# A nanobody against a bacterial bacteriocin-protection protein

Target, the bacteriocin-protection protein: MSDTPQTTTPAPGSAPSAAASSPALPGGVVHELPADLAASLLADPPTAQLWRGLTPLGRNEFVCWVEDAKKPETRARRIRRTGEEMHEGKRRPCCWPGCKHRERTGR

Starting nanobody, numbered sequentially along the chain: QVQLVESGGGLVQAGGSLRLSCAASESVLRRFVMGWFRQAPGPEREFVATILPGDGITYYRNSVKGRFTISRDNAKNTVYLQMNNMKPEDTAVYYCAAFGSPGRGLFGIKFYWGQGTQVTVSS

Here is the predicted structure of the unmutated complex.
Amino acid sequence: MSDTPQTTTPAPGSAPSAAASSPALPGGVVHELPADLAASLLADPPTAQLWRGLTPLGRNEFVCWVEDAKKPETRARRIRRTGEEMHEGKRRPCCWPGCKHRERTGR
Amino acid sequence: QVQLVESGGGLVQAGGSLRLSCAASESVLRRFVMGWFRQAPGPEREFVATILPGDGITYYRNSVKGRFTISRDNAKNTVYLQMNNMKPEDTAVYYCAAFGSPGRGLFGIKFYWGQGTQVTVSS
């Protein structure tokens, strides 16, 4: 299904969650996409497209990295860097040792 | 419980200005990222601008930076989009949106939408 907005819904506030699925931005394996990162990705359609092209594991690593920031300025920088690193060809955050919140597998 | 009602759309000449308003139900601006999206004739809805809850950090689509300003009035539960130096390519139905992940969701982001307001920029 395409990212089609539910733009003609006459009863705002009572709208079903189906209308909230578009535009679609997927999250990771164990981490859902936080709203501030989502807002940053949506601001640039080529960046949003790169995000959709990541694997669930790759998205999970970026989300985990962003969420691990302790200070707001570090979080904001990691959000900006997520888009920049994807445009540089990265499929996971540079120099991040990996999400500790999922089971490690050989797959 | 999330209610969003847009107003302020209309016809404007290229180079002109228009201000959109989005009245939201109580608490929405404190809990959600608020934003504007637009859908022109054609296949895709596109992001225009957002304002984050709390600190009010804003994001803009590159093609509108410097021309459009998103703002809010928390006391009135209202978000605005000031559109200046408008171009024919800005012609679209504009939708107010609220989104975020307030609970433990799986994947993706849930969106709540208004009904939309038409903006037409004549050349």
């Amino acid at each position: 299904m395409s990212d089609t907005p539910q733009t003609t819904t006459p009863a705002p506030g009572s709208a079903p969650s189906a209308a909230a699925s578009s535009p679609a931005l997927p999250g990771g394996v164990v981490h859902e996409l936080p709203a501030d990162l989502a807002a940053s990705l949506l601001a640039d359609p080529p960046t949003a497209q790169l995000w959709r092209g990541l694997t669930p594991l790759g998205r999970n690593e970026f989300v985990c990295w962003v969420e691990d920031a302790k200070k707001p300025e570090t979080r904001a920088r990691r959000i900006r860097r997520t888009g920049e690193e994807m445009h540089e060809g990265k499929r996971r955050p540079c120099c991040w040792p990996g999400c500790k919140h999922r089971e490690r597998t050989g797959r | 419980q999330v209610q969003l009602v847009e107003s302020g759309g209309g016809l404007v000449q290229a180079g002109g200005s228009l201000r959109l308003s989005c009245a939201a139900s109580e608490s929405v601006l404190r809990r959600f990222v608020m934003g504007w999206f637009r859908q022109a004739p054609g296949p895709e809805r596109e992001f225009v601008a957002t304002i984050l809850p709390g600190d009010g950090i804003t994001y803009y689509r590159n093609s509108v930076k410097g021309r459009f300003t998103i703002s809010r009035d928390n006391a009135k539960n209202t978000v605005y989009l000031q559109m200046n130096n408008m171009k024919p390519e800005d012609t679209a139905v504009y939708y107010c949106a609220a989104f975020g992940s307030p609970g433990r969701g799986l994947f993706g982001i849930k969106f709540y939408w208004g009904q939309g307001t038409q903006v037409t920029v004549s050349s």

All structures and binding outcomes here are computed predictions, not laboratory measurements.

## CDR1 and the CDR3 loop

The first candidate combines the binder mutations V33I and G105L. V33 rests against target A35, while G105 only grazes target E32. The pair is predicted to destabilize the complex severely, so the starting design remains the parent, the design on which new mutations are made. No reliable pose emerges. Isoleucine may crowd A35, but the two effects cannot be separated here.

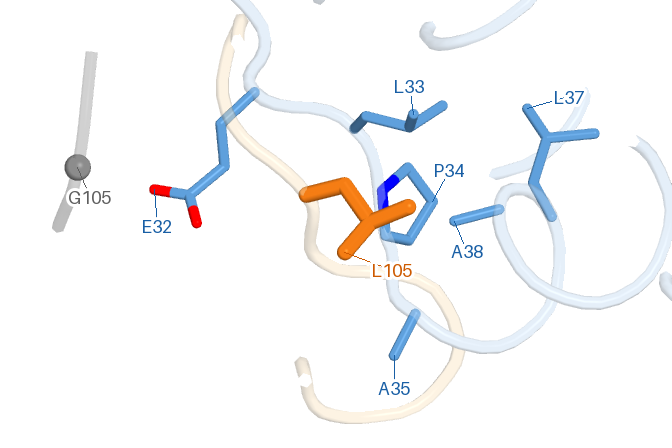
G105L is overlaid on the parent's pose near target E32 to A35, with the old residue gray, the new one orange and the target blue. Throughout, dashed lines are the polar contacts of just the one model drawn; the description keeps to bonds found in a majority of the models.

F107G removes a CDR3 ring that lies against target G28 and V29. Predicted affinity is about the same, and the parent is kept. The pose shifts and the glycine has no lasting contact, which suggests that the ring is dispensable.

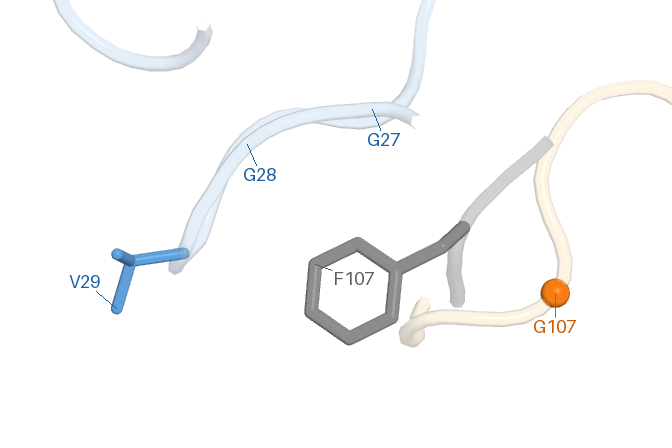
F107G is shown with target G27, G28 and V29.

## CDR2 and CDR3 along the target helices

The next candidate pairs I57R in CDR2 with I109L in CDR3. I57 has no regular partner, whereas I109 touches target L33 and A38. The modelled interaction gets stronger, and both mutations are carried forward. In an adjusted pose, R57 reaches target A76 on a second helix, while L109 retains only A38. Arginine's reach may help, though neither mutation is tested alone.

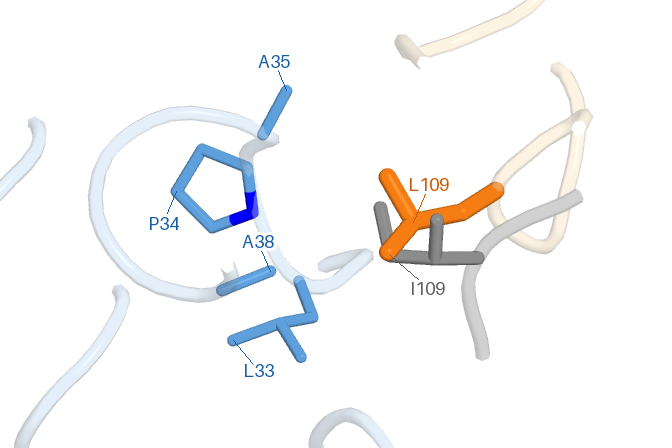
I109L is shown with target L33, P34, A35 and A38.

L109M replaces the leucine on target A38 with a more flexible side chain. Expected affinity hardly moves, so leucine stays. Methionine touches target A24, L33 and A38. As the pose shifts, binder R45 meets target P16 and binder F111 meets A24, but binder T50 leaves target A39. These gains and losses may cancel.

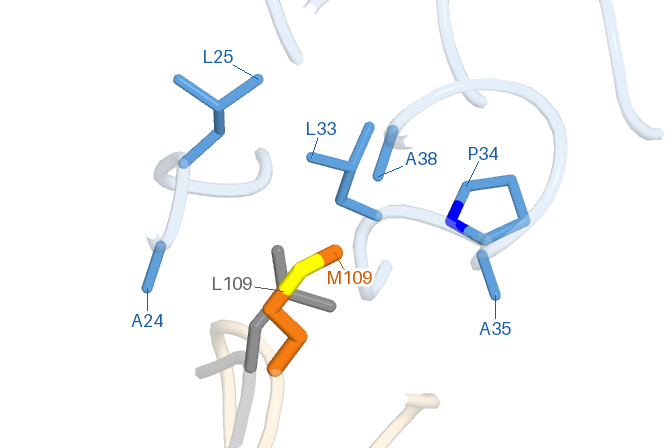
L109M is shown with target A24, L25, L33 and A38.

F99Q and L106W both alter CDR3, where F99 covers target A39 and L42 and L106 brushes target E32. Predicted affinity falls sharply, and the parent stands. The binder cannot be placed with confidence. Losing a ring from a hydrophobic patch is a plausible cause, as is the added bulk of tryptophan.

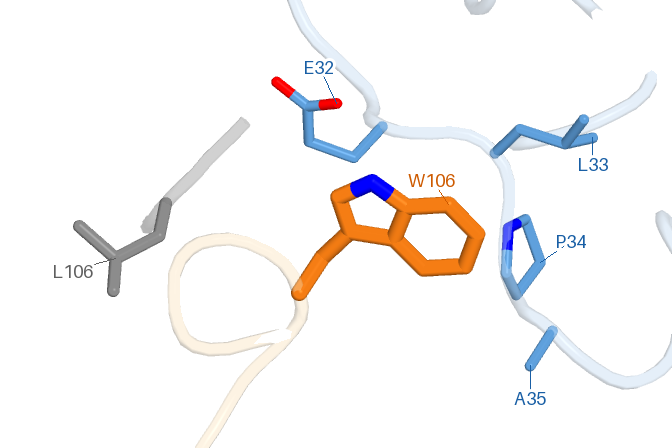
L106W is overlaid on the parent's pose beside target E32 to A35.

L52V shortens a CDR2 side chain that lies against target D36. This candidate is expected to be a stronger binder and becomes the parent. Valine still touches D36, and in the shifted pose binder R57 also meets that aspartate and forms a salt bridge with it. The smaller side chain probably makes room for this charge pair, which seems to outweigh bringing R57 near the positive target R75.

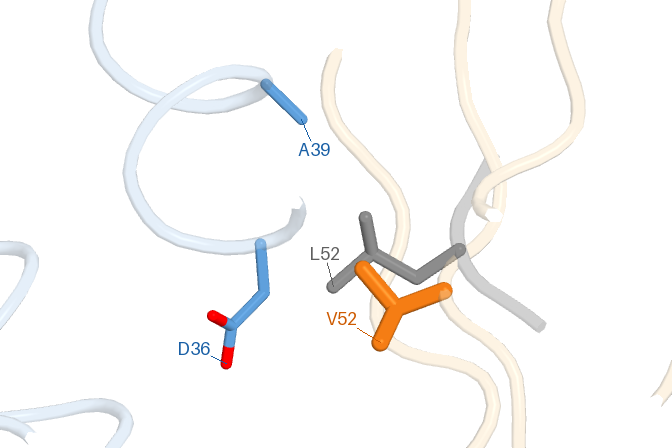
L52V is shown with target D36 and A39.

V33G and R57N shorten two side chains: the valine on target A35, and the arginine that pairs with target D36 and touches A76. The modelled interaction gets much weaker, and neither is kept. G33 scarcely reaches A35, N57 has no steady partner, and binder T50 loses target A39. Binder F107 settles onto target G27, V29 and V30, which apparently cannot make up for the lost salt bridge and helix packing.

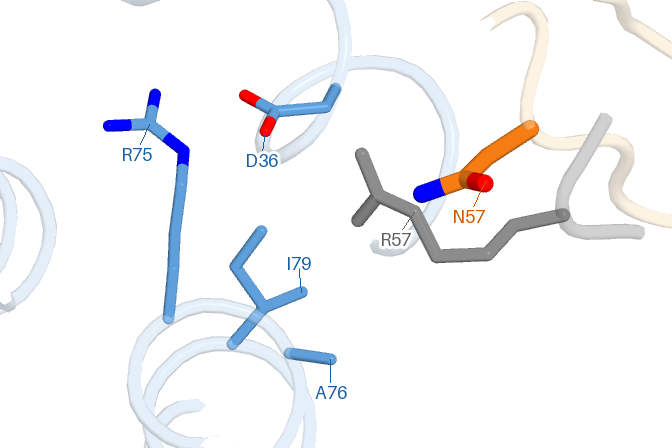
R57N is shown with target D36, R75, A76 and I79.

Another candidate combines R57L with S101V. R57 supplies the salt bridge to target D36, while S101 touches target E32 and hydrogen-bonds to the backbone of target L33. The mutations are expected to reduce affinity greatly and are dropped. There is no trustworthy pose, but neither hydrocarbon side chain could reproduce its predecessor's polar interaction, so either or both may be responsible.

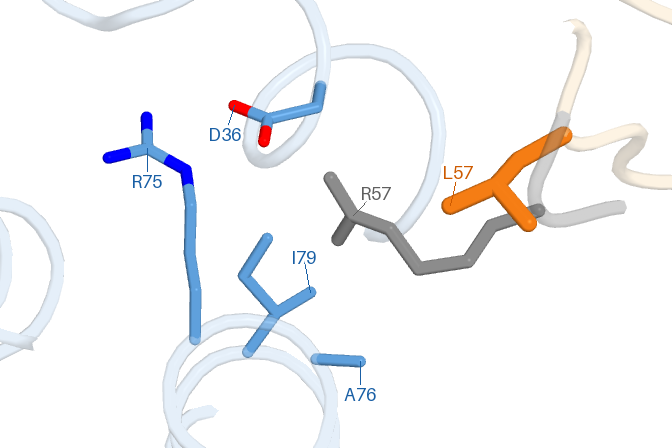
R57L is shown with target D36, R75, A76 and I79.

T50L and G103F each add bulk. T50 sits against target A39, and the backbone of G103 hydrogen-bonds to target E32. A far weaker binder is expected, leaving the parent unchanged. With no dependable pose, the cause is uncertain: leucine may not fit against the helix, or phenylalanine may disturb a turn that relies on glycine.

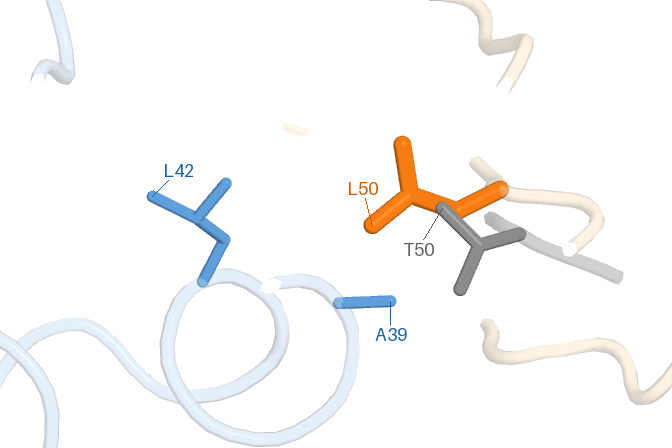
T50L is shown with target A39 and L42.

## CDR3 and the aromatic contacts

F107S and Y112W change CDR3 residues that have no consistent target contact in the current parent. Together they are predicted to stabilize the complex, and both are adopted. The pose shifts, yet neither new residue gains a steady partner, so the contacts do not explain the improvement.

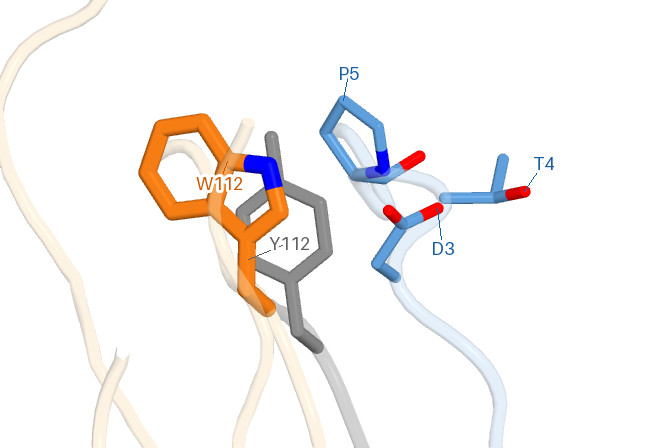
Y112W is shown with target D3, T4 and P5.

Y59Q and F111N exchange rings for amides. Y59 lies over target A39 and S40, and F111 over target S22 and P23. Predicted affinity falls steeply, and the parent is retained. No convincing pose is found. Flat rings suit small helix residues and proline, and the smaller polar groups probably cover such surfaces poorly.

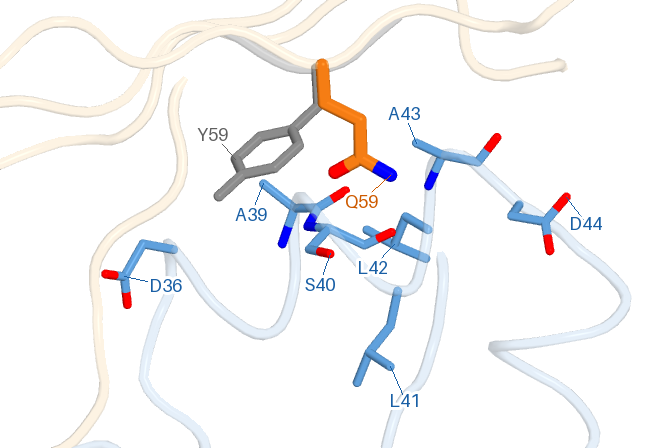
Y59Q is overlaid on the parent's pose near target D36, A39, S40 and A43.

T50Y and F99H alter two residues that both touch target A39. The pair is predicted to destabilize the complex greatly and is discarded. The binder's placement is uncertain. Tyrosine may be too large at position 50, and histidine, like glutamine earlier, may be too polar at position 99.

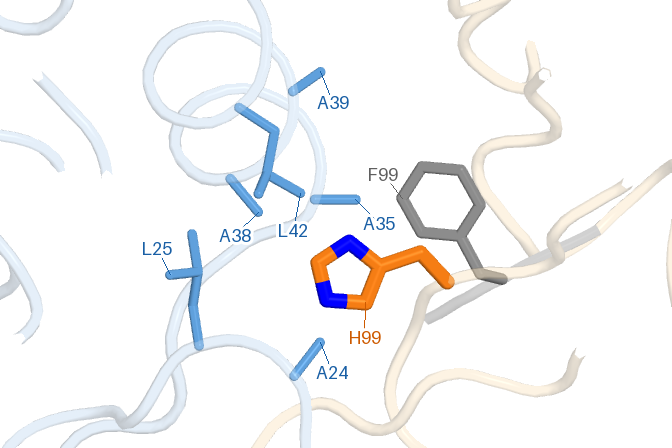
F99H is shown with target A35, A38, A39 and L42.

G105P stiffens CDR3 at the glycine that skims target E32. The modelled interaction gets weaker, so glycine stays. Proline makes no lasting contact, and binder F111 loses target S22 as the pose moves. Proline's restricted backbone may reshape the loop enough to disturb packing several residues away.

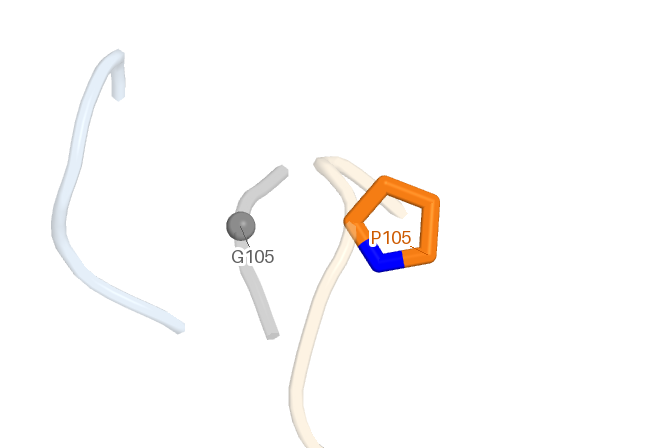
G105P is shown with no target residue near enough to draw.

D55F and F111R come next. D55 in CDR2 lightly touches target P72, while F111 rests on target S22 and P23. This candidate is expected to be a much weaker binder and is set aside. It yields no reliable pose. A second large loss with a polar residue at 111 suggests that the ring matters, although an accompanying mutation clouds both cases.

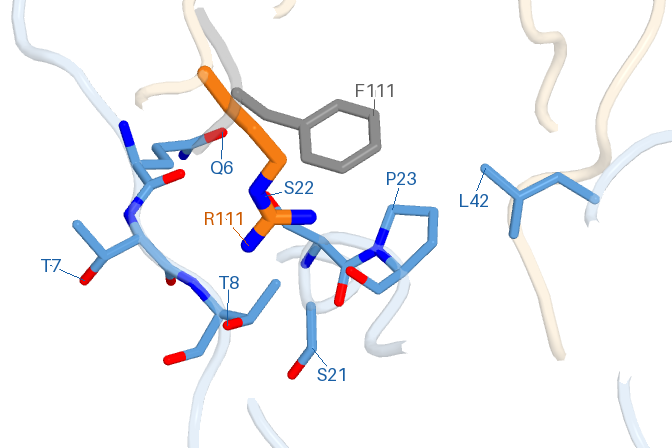
F111R is overlaid on the parent's pose near target S21, S22, P23 and L42.

## The CDR3 tip and CDR2 position 59

G100T and G105L give side chains to glycines that only just reach target A35 and E32, respectively. Predicted affinity is essentially unchanged, and the parent stays. T100 remains marginal at A35, while L105 meets target V30 and H31 in a shifted pose, without net benefit. Leucine's tolerance here points toward V33I as the problem in the first candidate, though the backgrounds differ.

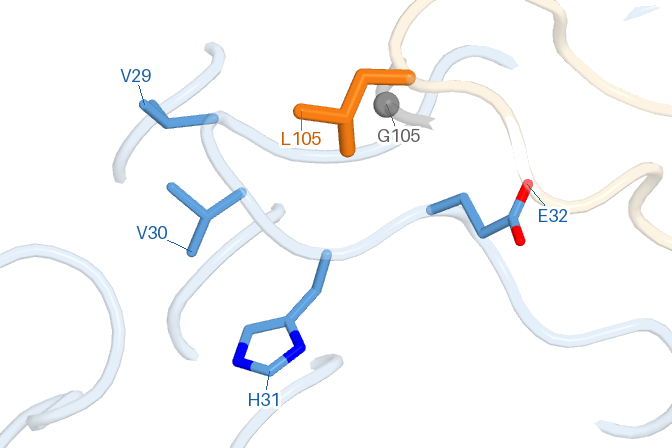
G105L is shown with target V29, V30, H31 and E32.

Y59K is paired with L106I. Y59 covers target A39 and S40, and L106 has no regular partner. The pair is expected to reduce affinity drastically and is not kept. No pose can be trusted. Since the change at 106 is conservative, replacing the tyrosine ring with a flexible, charged chain is the likelier cause.

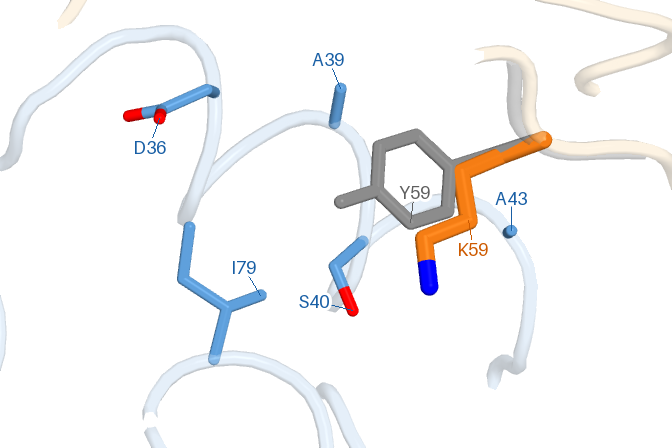
Y59K is overlaid on the parent's pose near target D36, A39, S40 and A43.

P102S and L106G replace CDR3 residues that make no sustained contact with the target. Predicted affinity rises, and both are carried forward. The new residues also lack steady contacts, but the pose shifts so that binder R104 lies against target V30 and H31 and hydrogen-bonds to the backbone of target V29. A more flexible loop may be what lets the arginine settle there.

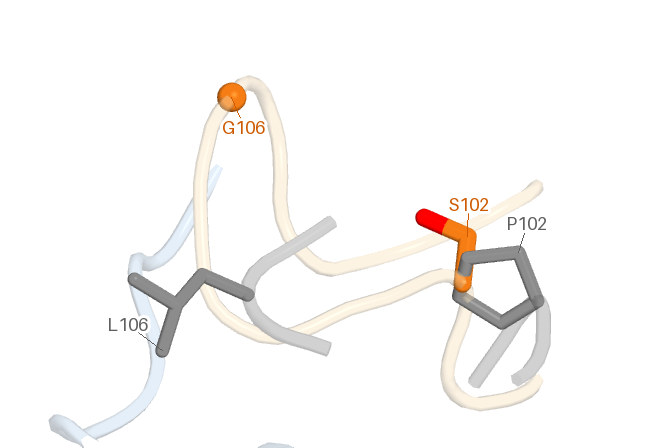
P102S and L106G are shown with the old binder overlaid on the new pose and no target residue near enough to draw.

## The whole interface

The best design carries L52V, I57R, P102S, L106G, F107S, I109L and Y112W. Its interface is confidently modelled, and it is expected to be a far stronger binder than the starting nanobody.

Final sequence: QVQLVESGGGLVQAGGSLRLSCAASESVLRRFVMGWFRQAPGPEREFVATIVPGDGRTYYRNSVKGRFTISRDNAKNTVYLQMNNMKPEDTAVYYCAAFGSSGRGGSGLKFWWGQGTQVTVSS

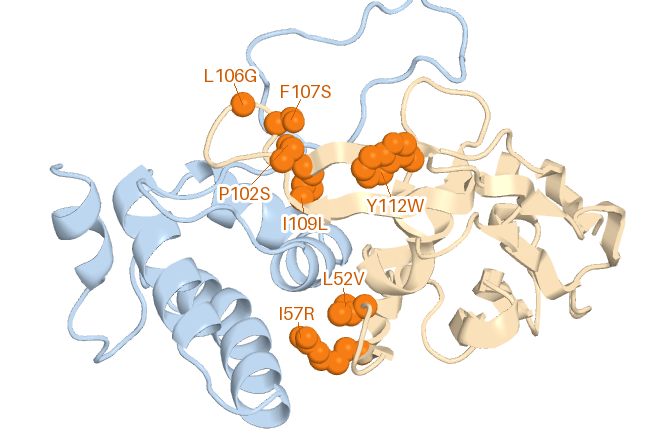
The final complex has the target in pale blue, the binder in pale orange and the side chains that differ from the start as orange spheres.

The predictions favor a close, largely hydrophobic fit along the target helix from A35 to A43. The binder supplies compact side chains at V33, T50 and V52, leucine or methionine at 109, and rings at F47, Y59 and F99. A second aromatic group, binder F37, F111 and W113, covers the target loop at S22 and P23.

The favored polar contacts are specific. Binder R57 pairs with target D36 once position 52 is valine, and binder S101 and R104 hydrogen-bond to the target backbone at L33 and V29. In the final model, binder S107 also touches target A24 and shares a backbone hydrogen bond with target L25. Small residues at binder positions 102, 106 and 107 suit this arrangement.

The predictions disfavor proline at binder position 105. On the less direct evidence of paired mutations, they also disfavor polar replacements for the rings at 59, 99 and 111, extra bulk at 50, resizing V33, and giving up R57, S101 or G103. Extra hydrophobic contact at 105 or 109 brings no clear predicted gain.